The target was the FZ domain of human Smoothened: GRAAPCEPLRYNVCLGSVLPYGATSTLLAGDSDSQEEAHGKLVLWSGLRNAPRCWAVIQPLLCAVYMPKCENDRVELPSRTLCQATRGPCAIVERERGWPDFLRCTPDRFPEGCTNE

The starting nanobody, numbered sequentially along its chain, was: EVQLVESGGGLVQPGGSLTLSCAASGSISSLDVMAWYRQAPGKKRELVAGIISGGDTHYADSVKGRFTISRDNAKNSVYLQMNSLRAEDTAVYYCAVQLFGDFDPAHWGQGTLVTVSS

Predicted structure:
């Protein structure tokens, strides 16, 4: 994980799924200053429901970036495998706008290896 | 090319109501999200409300219960009904279209000023 102060979750549902943990951080969510800001941006990704192959695979990535598990002042980083899995089905994102930097599958943001959970 | 034209701003007393309208010209895809942002003096621009493909809505906590966003896909228009207005709602309100979250919106309107004052 990466060090950051954990905050209690203000929102316990991510894109329709109840989160199984009680604390998070905005560290991974671009320039978001608060959970409210991060959550608002996250919800707007739901426009991809009209691209269902993308929508099906992108949700775990978005949740892991915008509302990550945080425990003992450490943020759980999503894997590069999870990130890369979205690139094919979500080619529309790159084609239409390009991915935001914090969602590009770089080694510093998305380490190699298994997510154990 | 999409152009956005806001209307409906003005001066209103606290507790009053106002409806903002935004008409889009050009083609808006089923993937597009239409949203209202606002910017008060000295503050960064903030998302007020969004209407997501499929009809779901999102509201900033500060306006939830008082503001309602709606969309008329046939007219390529979005509306913001603002009730129980407060002085802190004073801002320039912008209509925006964006494809996905956490991007600069692809298209912005010119803004319409809402002033809530006695």
């Amino acid at each position: 994980g990466r060090a950051a102060p954990c905050e209690p979750l203000r929102y316990n549902v991510c894109l329709g799924s109840v989160l199984p943990y009680g604390a998070t951080s905005t560290l991974l969510a671009g320039d978001s200053d608060s959970q409210e800001e991060a959550h608002g941006k996250l919800v707007l990704w739901s426009g991809l429901r009209n691209a269902p192959r993308c929508w099906a695979v992108i949700q775990p990535l978005l949740c892991a970036v915008y509302m990550p598990k945080c425990e003992n002042d450490r943020v759980e980083l999503p894997s590069r495998t999870l990130c890369q899995a979205t690139r094919g089905p979500c080619a529309i994102v790159e084609r239409e706008r390009g991915w935001p930097d914090f969602l590009r599958c770089t080694p510093d943001r998305f380490p190699e290896g298994c997510t154990n959970e | 090319e999409v152009q956005l034209v806001e209307s409906g701003g003005g001066l209103v007393q606290p507790g009053g109501s106002l409806t903002l309208s935004c008409a889009a010209s050009g083609s808006i895809s089923s993937l597009d999200v239409m949203a209202w942002y606002r910017q008060a003096p000295g503050k960064k621009r903030e998302l007020v409300a969004g209407i997501i493909s499929g009809g779901d809505t999102h509201y900033a906590d500060s306006v939830k219960g008082r503001f309602t966003i709606s969309r008329d896909n046939a007219k390529n228009s979005v509306y913001l009904q603002m009730n129980s207005l407060r002085a802190e709602d004073t801002a320039v309100y912008y209509c925006a279209v964006q494809l996905f979250g956490d991007f600069d919106p692809a298209h912005w309107g010119q803004g319409t000023l809402v002033t809530v004052s006695s």

All structures here were computed rather than measured, so every effect on binding is a prediction.

Predicted binding after the first step, Phe100Ile/Gly101Tyr/Phe103Gln, was far weaker than for the starting baseline. In the binder's CDR3, Phe100 had rested against target Trp45, Leu48, Val93 and Arg97, Phe103 had also covered Trp45, and the Gly101 backbone had hydrogen-bonded to it. No reliable pose remained. Removing aromatic rings from this largely hydrophobic patch was a plausible cause, though no swap was isolated.

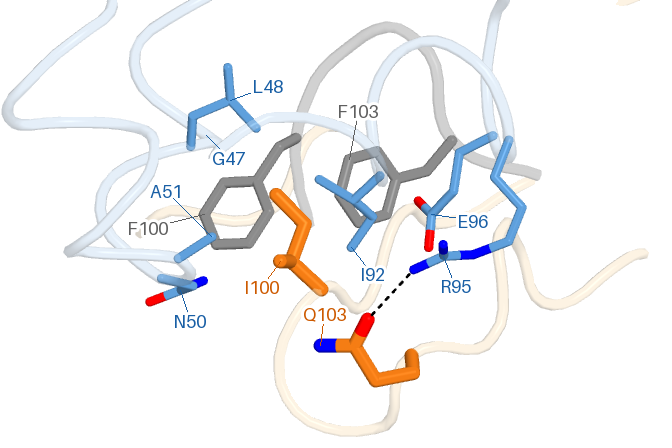
Phe100Ile/Phe103Gln near target Leu48 and Ile92, with the old binder overlaid on the new pose, old side chains gray, new ones orange and target residues blue. Only one of the repeated predictions is pictured each time, with dashes for its possible hydrogen bonds; the text counts only contacts that most of the models share.

Variant Val33Leu/Gly50Ser/Leu99Glu was modeled as probably a poorer binder. Binder positions 33 and 50 stayed beside target Leu44, while Glu99 traded packing on target Glu96 for a salt bridge to Arg97. Framework Lys44 lost its bridges to target Asp33 and Glu37, perhaps outweighing that gain.

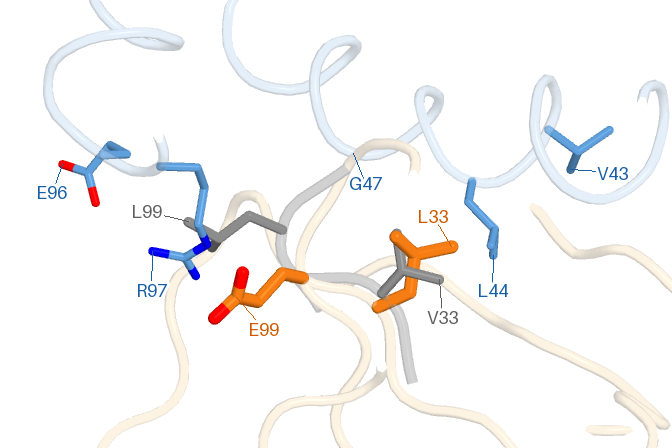
Val33Leu/Leu99Glu with target Leu44, Glu96 and Arg97.

I'd call Leu99Pro/Gly101Pro/Asp102Leu a heavy loser for predicted binding. Binder Leu99 had lain against target Glu96 and Arg97, and Asp102 had paired with target Lys41. The variant could not be placed with confidence, possibly because two nearby prolines overconstrained CDR3.

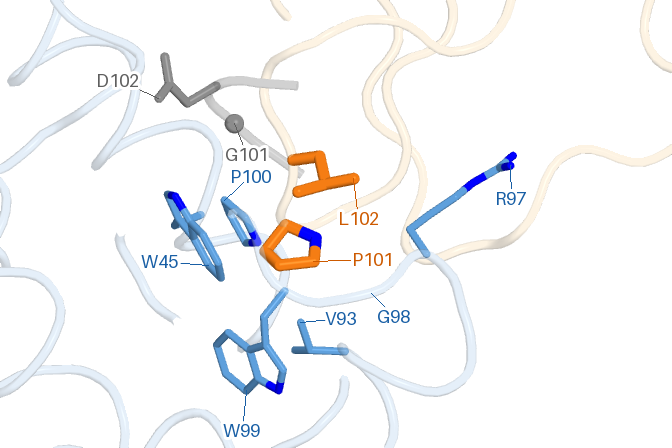
Gly101Pro/Asp102Leu near target Trp45 and Arg97, with the old binder overlaid on the new pose.

Computed binding after Gly101Pro alone was about the same. Proline gave up glycine's backbone hydrogen bond to target Trp45 but nestled against Lys41, Leu44 and Trp45, apparently an even trade.

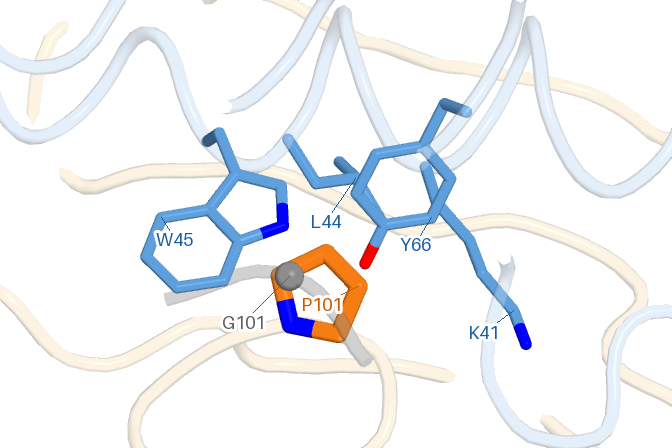
Gly101Pro among target Lys41, Leu44 and Trp45.

Variant Val33Pro behaved in the predictions as a compromised binder. This CDR1 valine had contacted target Leu44, and proline left no dependable pose, so there were no new contacts to explain the decline.

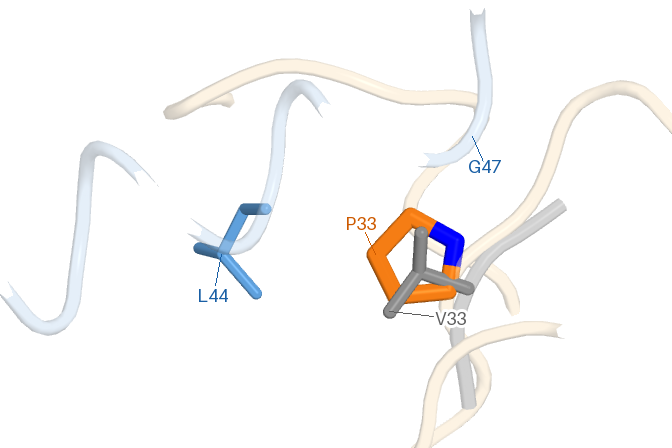
Val33Pro beside target Leu44 and Gly47.

I'd call Val33Pro/Ile52Thr/Gly54Thr/Asp102Leu a predicted winner, and it became the baseline. In a shifted pose, Pro33 kept the contact with target Leu44, while in CDR2 Thr52 met target Gly47 and Thr54 grazed Asn50. Binder Asp102 had bridged to target Lys41 but sat near the like-charged Asp31; leucine instead lay against target Arg97 and Pro100. Replacing that mixed charge environment with nonpolar packing may have helped. Val33Pro had lost alone, so its companions evidently mattered.

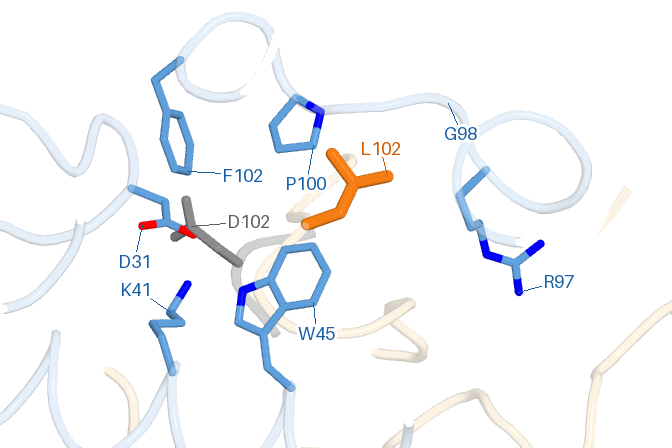
Asp102Leu with target Asp31, Lys41, Arg97 and Pro100.

Binding after Gln98Ile/Gly101Phe/Leu102Ser was predicted to be weaker. The pose moved, and Phe101 reached target Trp45, Leu48, Val93 and Pro100. However, Ser102 held no lasting contact, and Ile98 only brushed target Leu44, where glutamine had packed. The added ring apparently could not repay those losses.

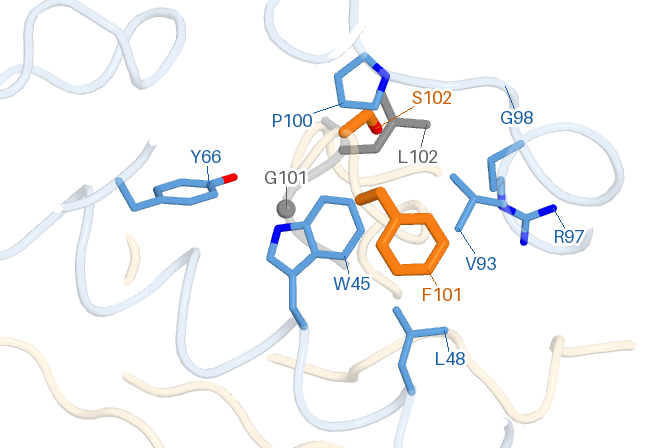
Gly101Phe/Leu102Ser with target Trp45, Leu48, Arg97 and Pro100.

Variant Leu31Val/His58Gln/Gln98Phe/Gly101Asp was modeled as a severely compromised binder. Binder Leu31 had contacted target Asn50 and Ile92, and His58 had covered target Gly40 and Val43. No convincing pose emerged. Shortening the leucine or bringing a charge near target Trp45 could each have contributed.

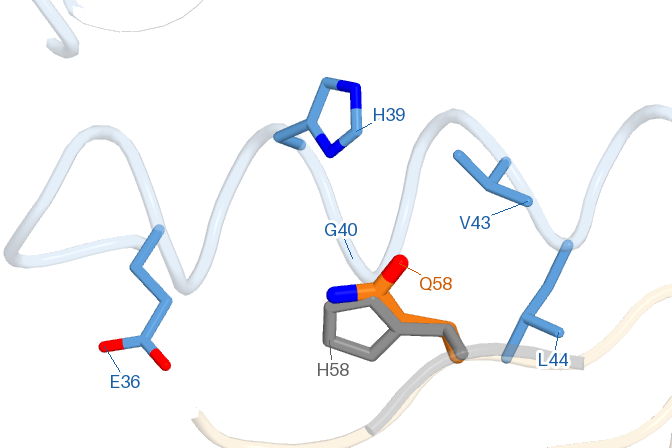
His58Gln near target Gly40 and Val43.

I'd call His58Phe a winner for modeled binding, and it joined the baseline. This CDR2 ring kept its contacts with target Gly40 and Val43 and added Glu36 and His39. Glycine leaves an open spot on a helix surface, which the larger, more hydrophobic ring probably covered better in this pose.

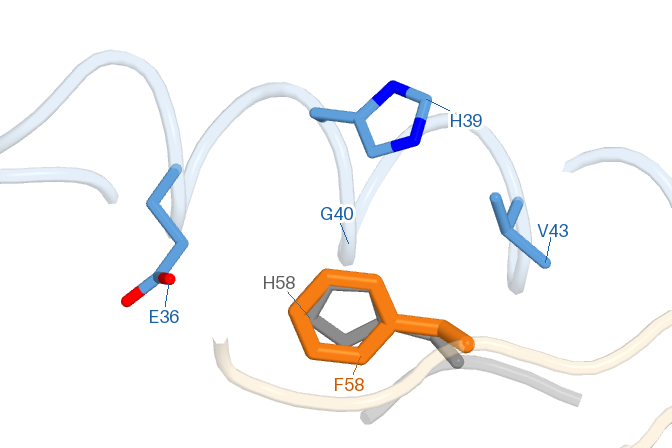
His58Phe against target Glu36, His39, Gly40 and Val43.

Expected binding after Ser30Asn/Gln98Trp/Phe100Met was essentially unchanged, and the baseline stayed. Trp98 made fuller contact with target Leu44. Met100 lost the ring's contacts with target Trp45 and Val93 but kept Leu48 and Ile92, adding a backbone hydrogen bond to Leu48. Binder Phe103 picked up target Trp45, perhaps compensating.

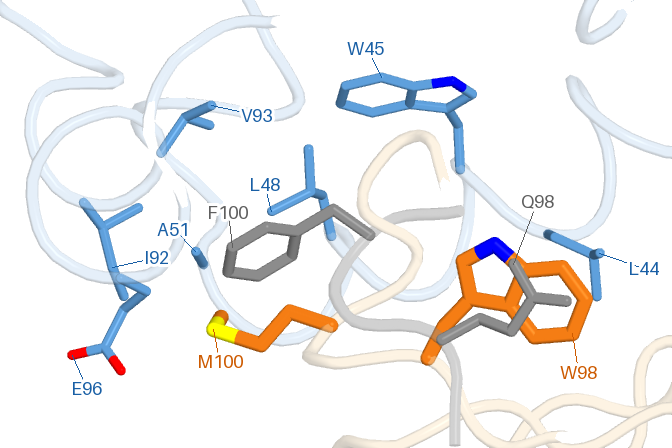
Gln98Trp/Phe100Met with target Leu44, Trp45, Leu48 and Ile92.

Variant Thr57Ala/Phe58His/Leu99Pro came out as a much poorer predicted binder. Thr57 had hardly engaged the target, but the other swaps removed the phenyl ring over target Gly40 and the leucine against target Glu96 and Arg97. As in the earlier step containing Leu99Pro, no trustworthy pose resulted, suggesting that proline distorted CDR3 there.

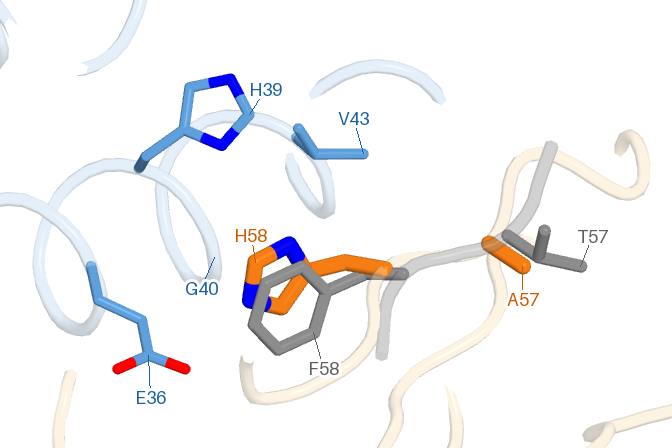
Thr57Ala/Phe58His near target His39, Gly40 and Val43.

I'd call Phe58Tyr/Leu99Arg/Gly101Phe/Leu102Ser a loser for computed binding. Tyr58 hydrogen-bonded to the backbone of target Glu36, and Phe101 spread over the patch around target Leu48. Yet Arg99 brought positive charge beside target Arg97, and Ser102 surrendered leucine's packing on target Trp45, Arg97 and Pro100. Either cost might have tipped the balance.

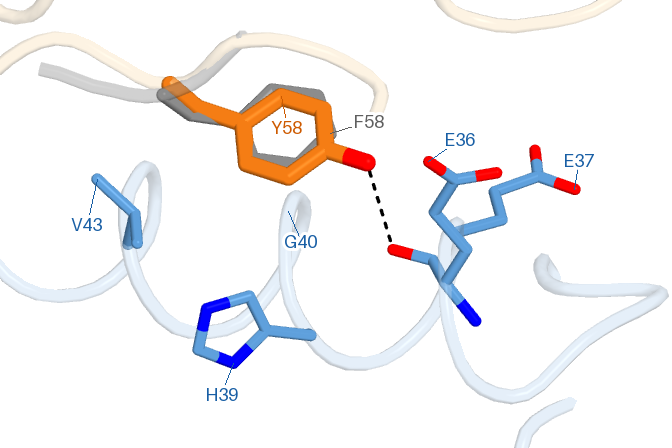
Phe58Tyr with target Glu36, His39, Gly40 and Val43.

Modeled binding after Phe58His/Gln98Val/Leu99Tyr/Phe100Met was far weaker. Although Val98 settled on target Leu44, His58 lost target Glu36 and His39, Tyr99 lost target Glu96, and Met100 lost target Ile92 and Val93. The binder's Leu102 also lost its packing, so the damage seemed spread across the interface.

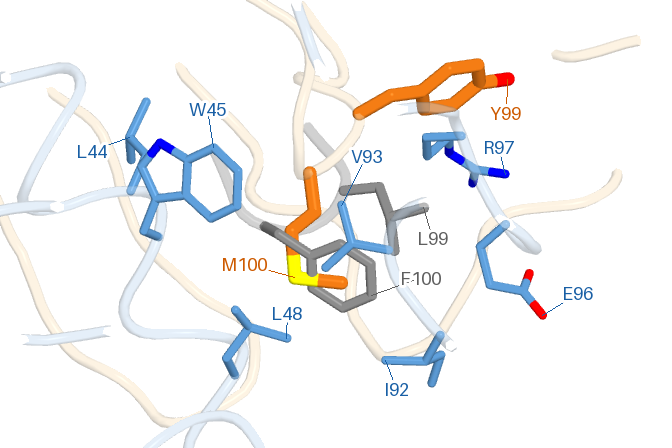
Leu99Tyr/Phe100Met with target Trp45, Leu48, Val93 and Arg97.

Variant Asp104Glu behaved as a weaker binder in the models. Asp104, in CDR3, had formed a salt bridge with target Arg97; glutamate still touched that residue but no longer bridged to it, and the pose shifted. With the charge unchanged, the extra methylene presumably spoiled the geometry.

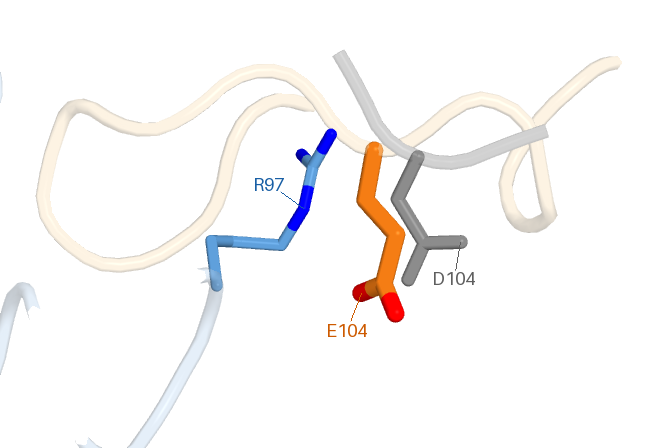
Asp104Glu beside target Arg97, with the old binder overlaid on the new pose.

I'd call Thr57Ala/Phe58His/Asp104Glu a predicted loser by a wide margin. It altered both the ring over target Gly40 and the partner of target Arg97, at separate parts of the interface. Without a credible new pose, the contacts could not show which change mattered.

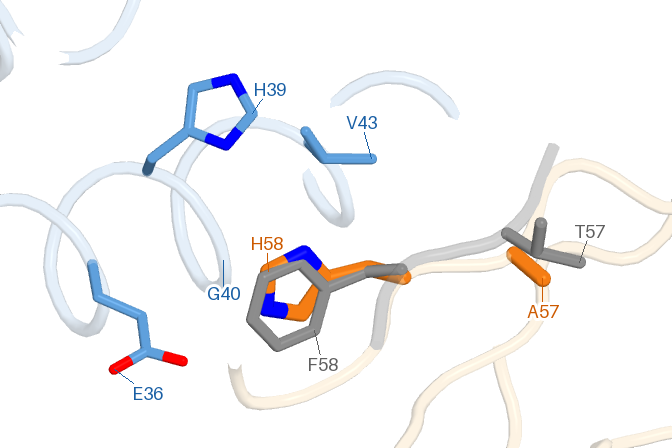
Thr57Ala/Phe58His beside target Glu36, Gly40 and Val43.

Predicted binding after Phe58His/Gly101Pro/Asp104Glu was far stronger, and this became the baseline. Pro101 pressed against target Trp45 and Pro100, whereas glycine had made only glancing contacts. The pose shifted, with binder Ser29 and Leu31 engaging target Glu96 and binder Asp32 bridging to target Arg97. Meanwhile His58 covered less of the helix, and Glu104 lost steady contact. Gly101Pro alone had been neutral in the starting design and Asp104Glu alone had lost, so the gain likely depended on context, perhaps a stiffer CDR3 supporting the new pose.

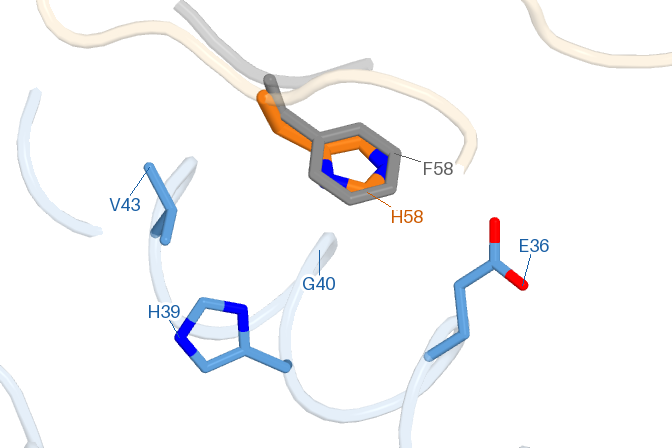
Phe58His with target Glu36, His39, Gly40 and Val43.

Variant Phe100Val was computed to be a badly compromised binder. Phe100 had spanned target Trp45, Leu48, Val93 and Glu96, with a backbone hydrogen bond to Arg97. Valine yielded no reliable pose, probably because its short, branched side chain could not reach across that patch.

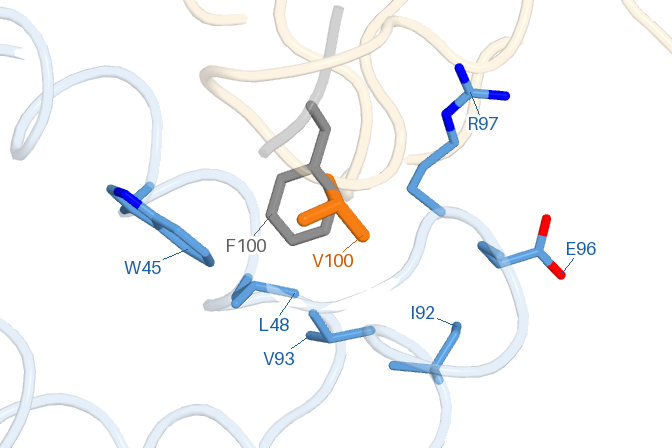
Phe100Val among target Trp45, Leu48, Val93 and Glu96.

I'd call Thr54His neutral for predicted binding, and it was not kept. Threonine had hydrogen-bonded to the backbone of target Ser46; histidine bonded to target Asn50 instead, and both leaned on Arg49. Binder Ser30 and Ser53 also gained bonds to Asn50, seemingly offset by losses at binder Ser29 and Thr52.

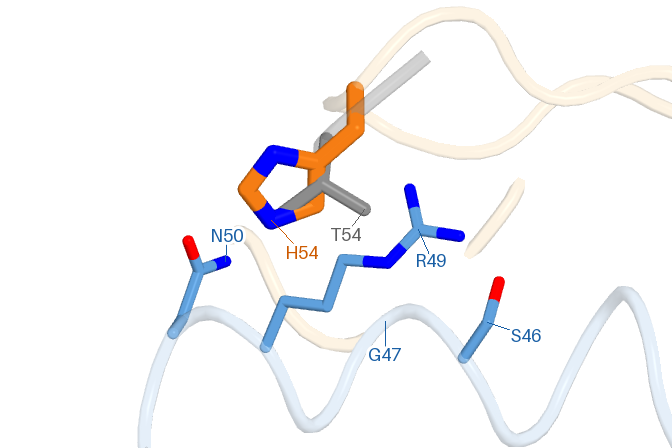
Thr54His with target Ser46, Arg49 and Asn50.

Computed binding after Leu31Phe/Thr57Ala/Gln98Ile was about the same, leaving the baseline in place. Phe31 retained leucine's contacts and added target Asn50 and Ala51, while binder positions 57 and 98 stayed peripheral. Losses elsewhere, including the bond from binder Ser29 to target Glu96, may have canceled the gain.

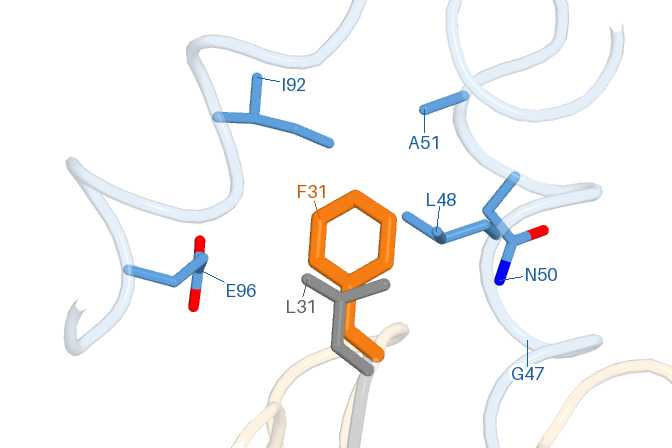
Leu31Phe with target Leu48, Asn50, Ala51 and Ile92.

The best design overall carried Val33Pro/Ile52Thr/Gly54Thr/Gly101Pro/Asp102Leu/Asp104Glu and was predicted to bind far better than the start: EVQLVESGGGLVQPGGSLTLSCAASGSISSLDPMAWYRQAPGKKRELVAGITSTGDTHYADSVKGRFTISRDNAKNSVYLQMNSLRAEDTAVYYCAVQLFPLFEPAHWGQGTLVTVSS

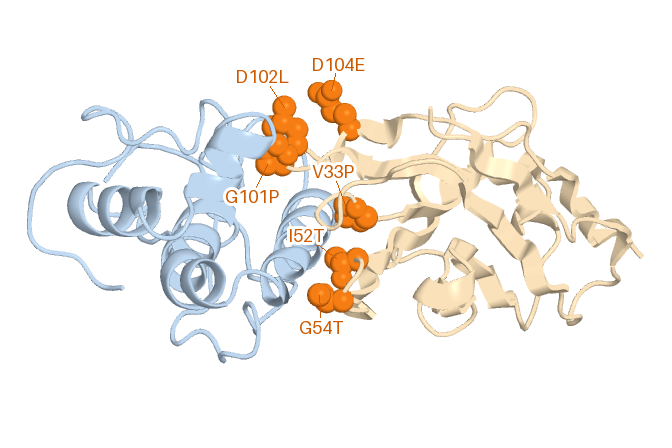
The final complex, with the target pale blue, the binder pale orange and side chains that differ from the start as orange spheres.

The predictions favored a binder whose CDR3 covered target Trp45, Leu48, Val93 and Pro100 with hydrophobic side chains. The evidence was clearest for a large ring at binder position 100, where methionine was tolerated in only one of two combinations. Beside it, the best design used a compact Pro101, a nonpolar Leu102 and an aromatic Phe103.

Around that core, the favored binder placed hydrophobic Leu31 on target Ile92, Pro33 on target Leu44, and a ring at position 58 over target Gly40 and Val43. Phenylalanine won there as a single swap, though histidine served in the final combination. Binder Asp32, Asp56 and Asp61 paired with target Arg97, Arg49 and Arg10, respectively, and position 54 accepted either threonine or histidine for hydrogen bonding.

The predictions argued against short, branched residues at binder position 100 and, from combined swaps only, against proline at 99, aromatic or acidic residues at 101, and serine at 102. They also disfavored Val33Pro and Asp104Glu on their own, accepting each only alongside other swaps that shifted the pose.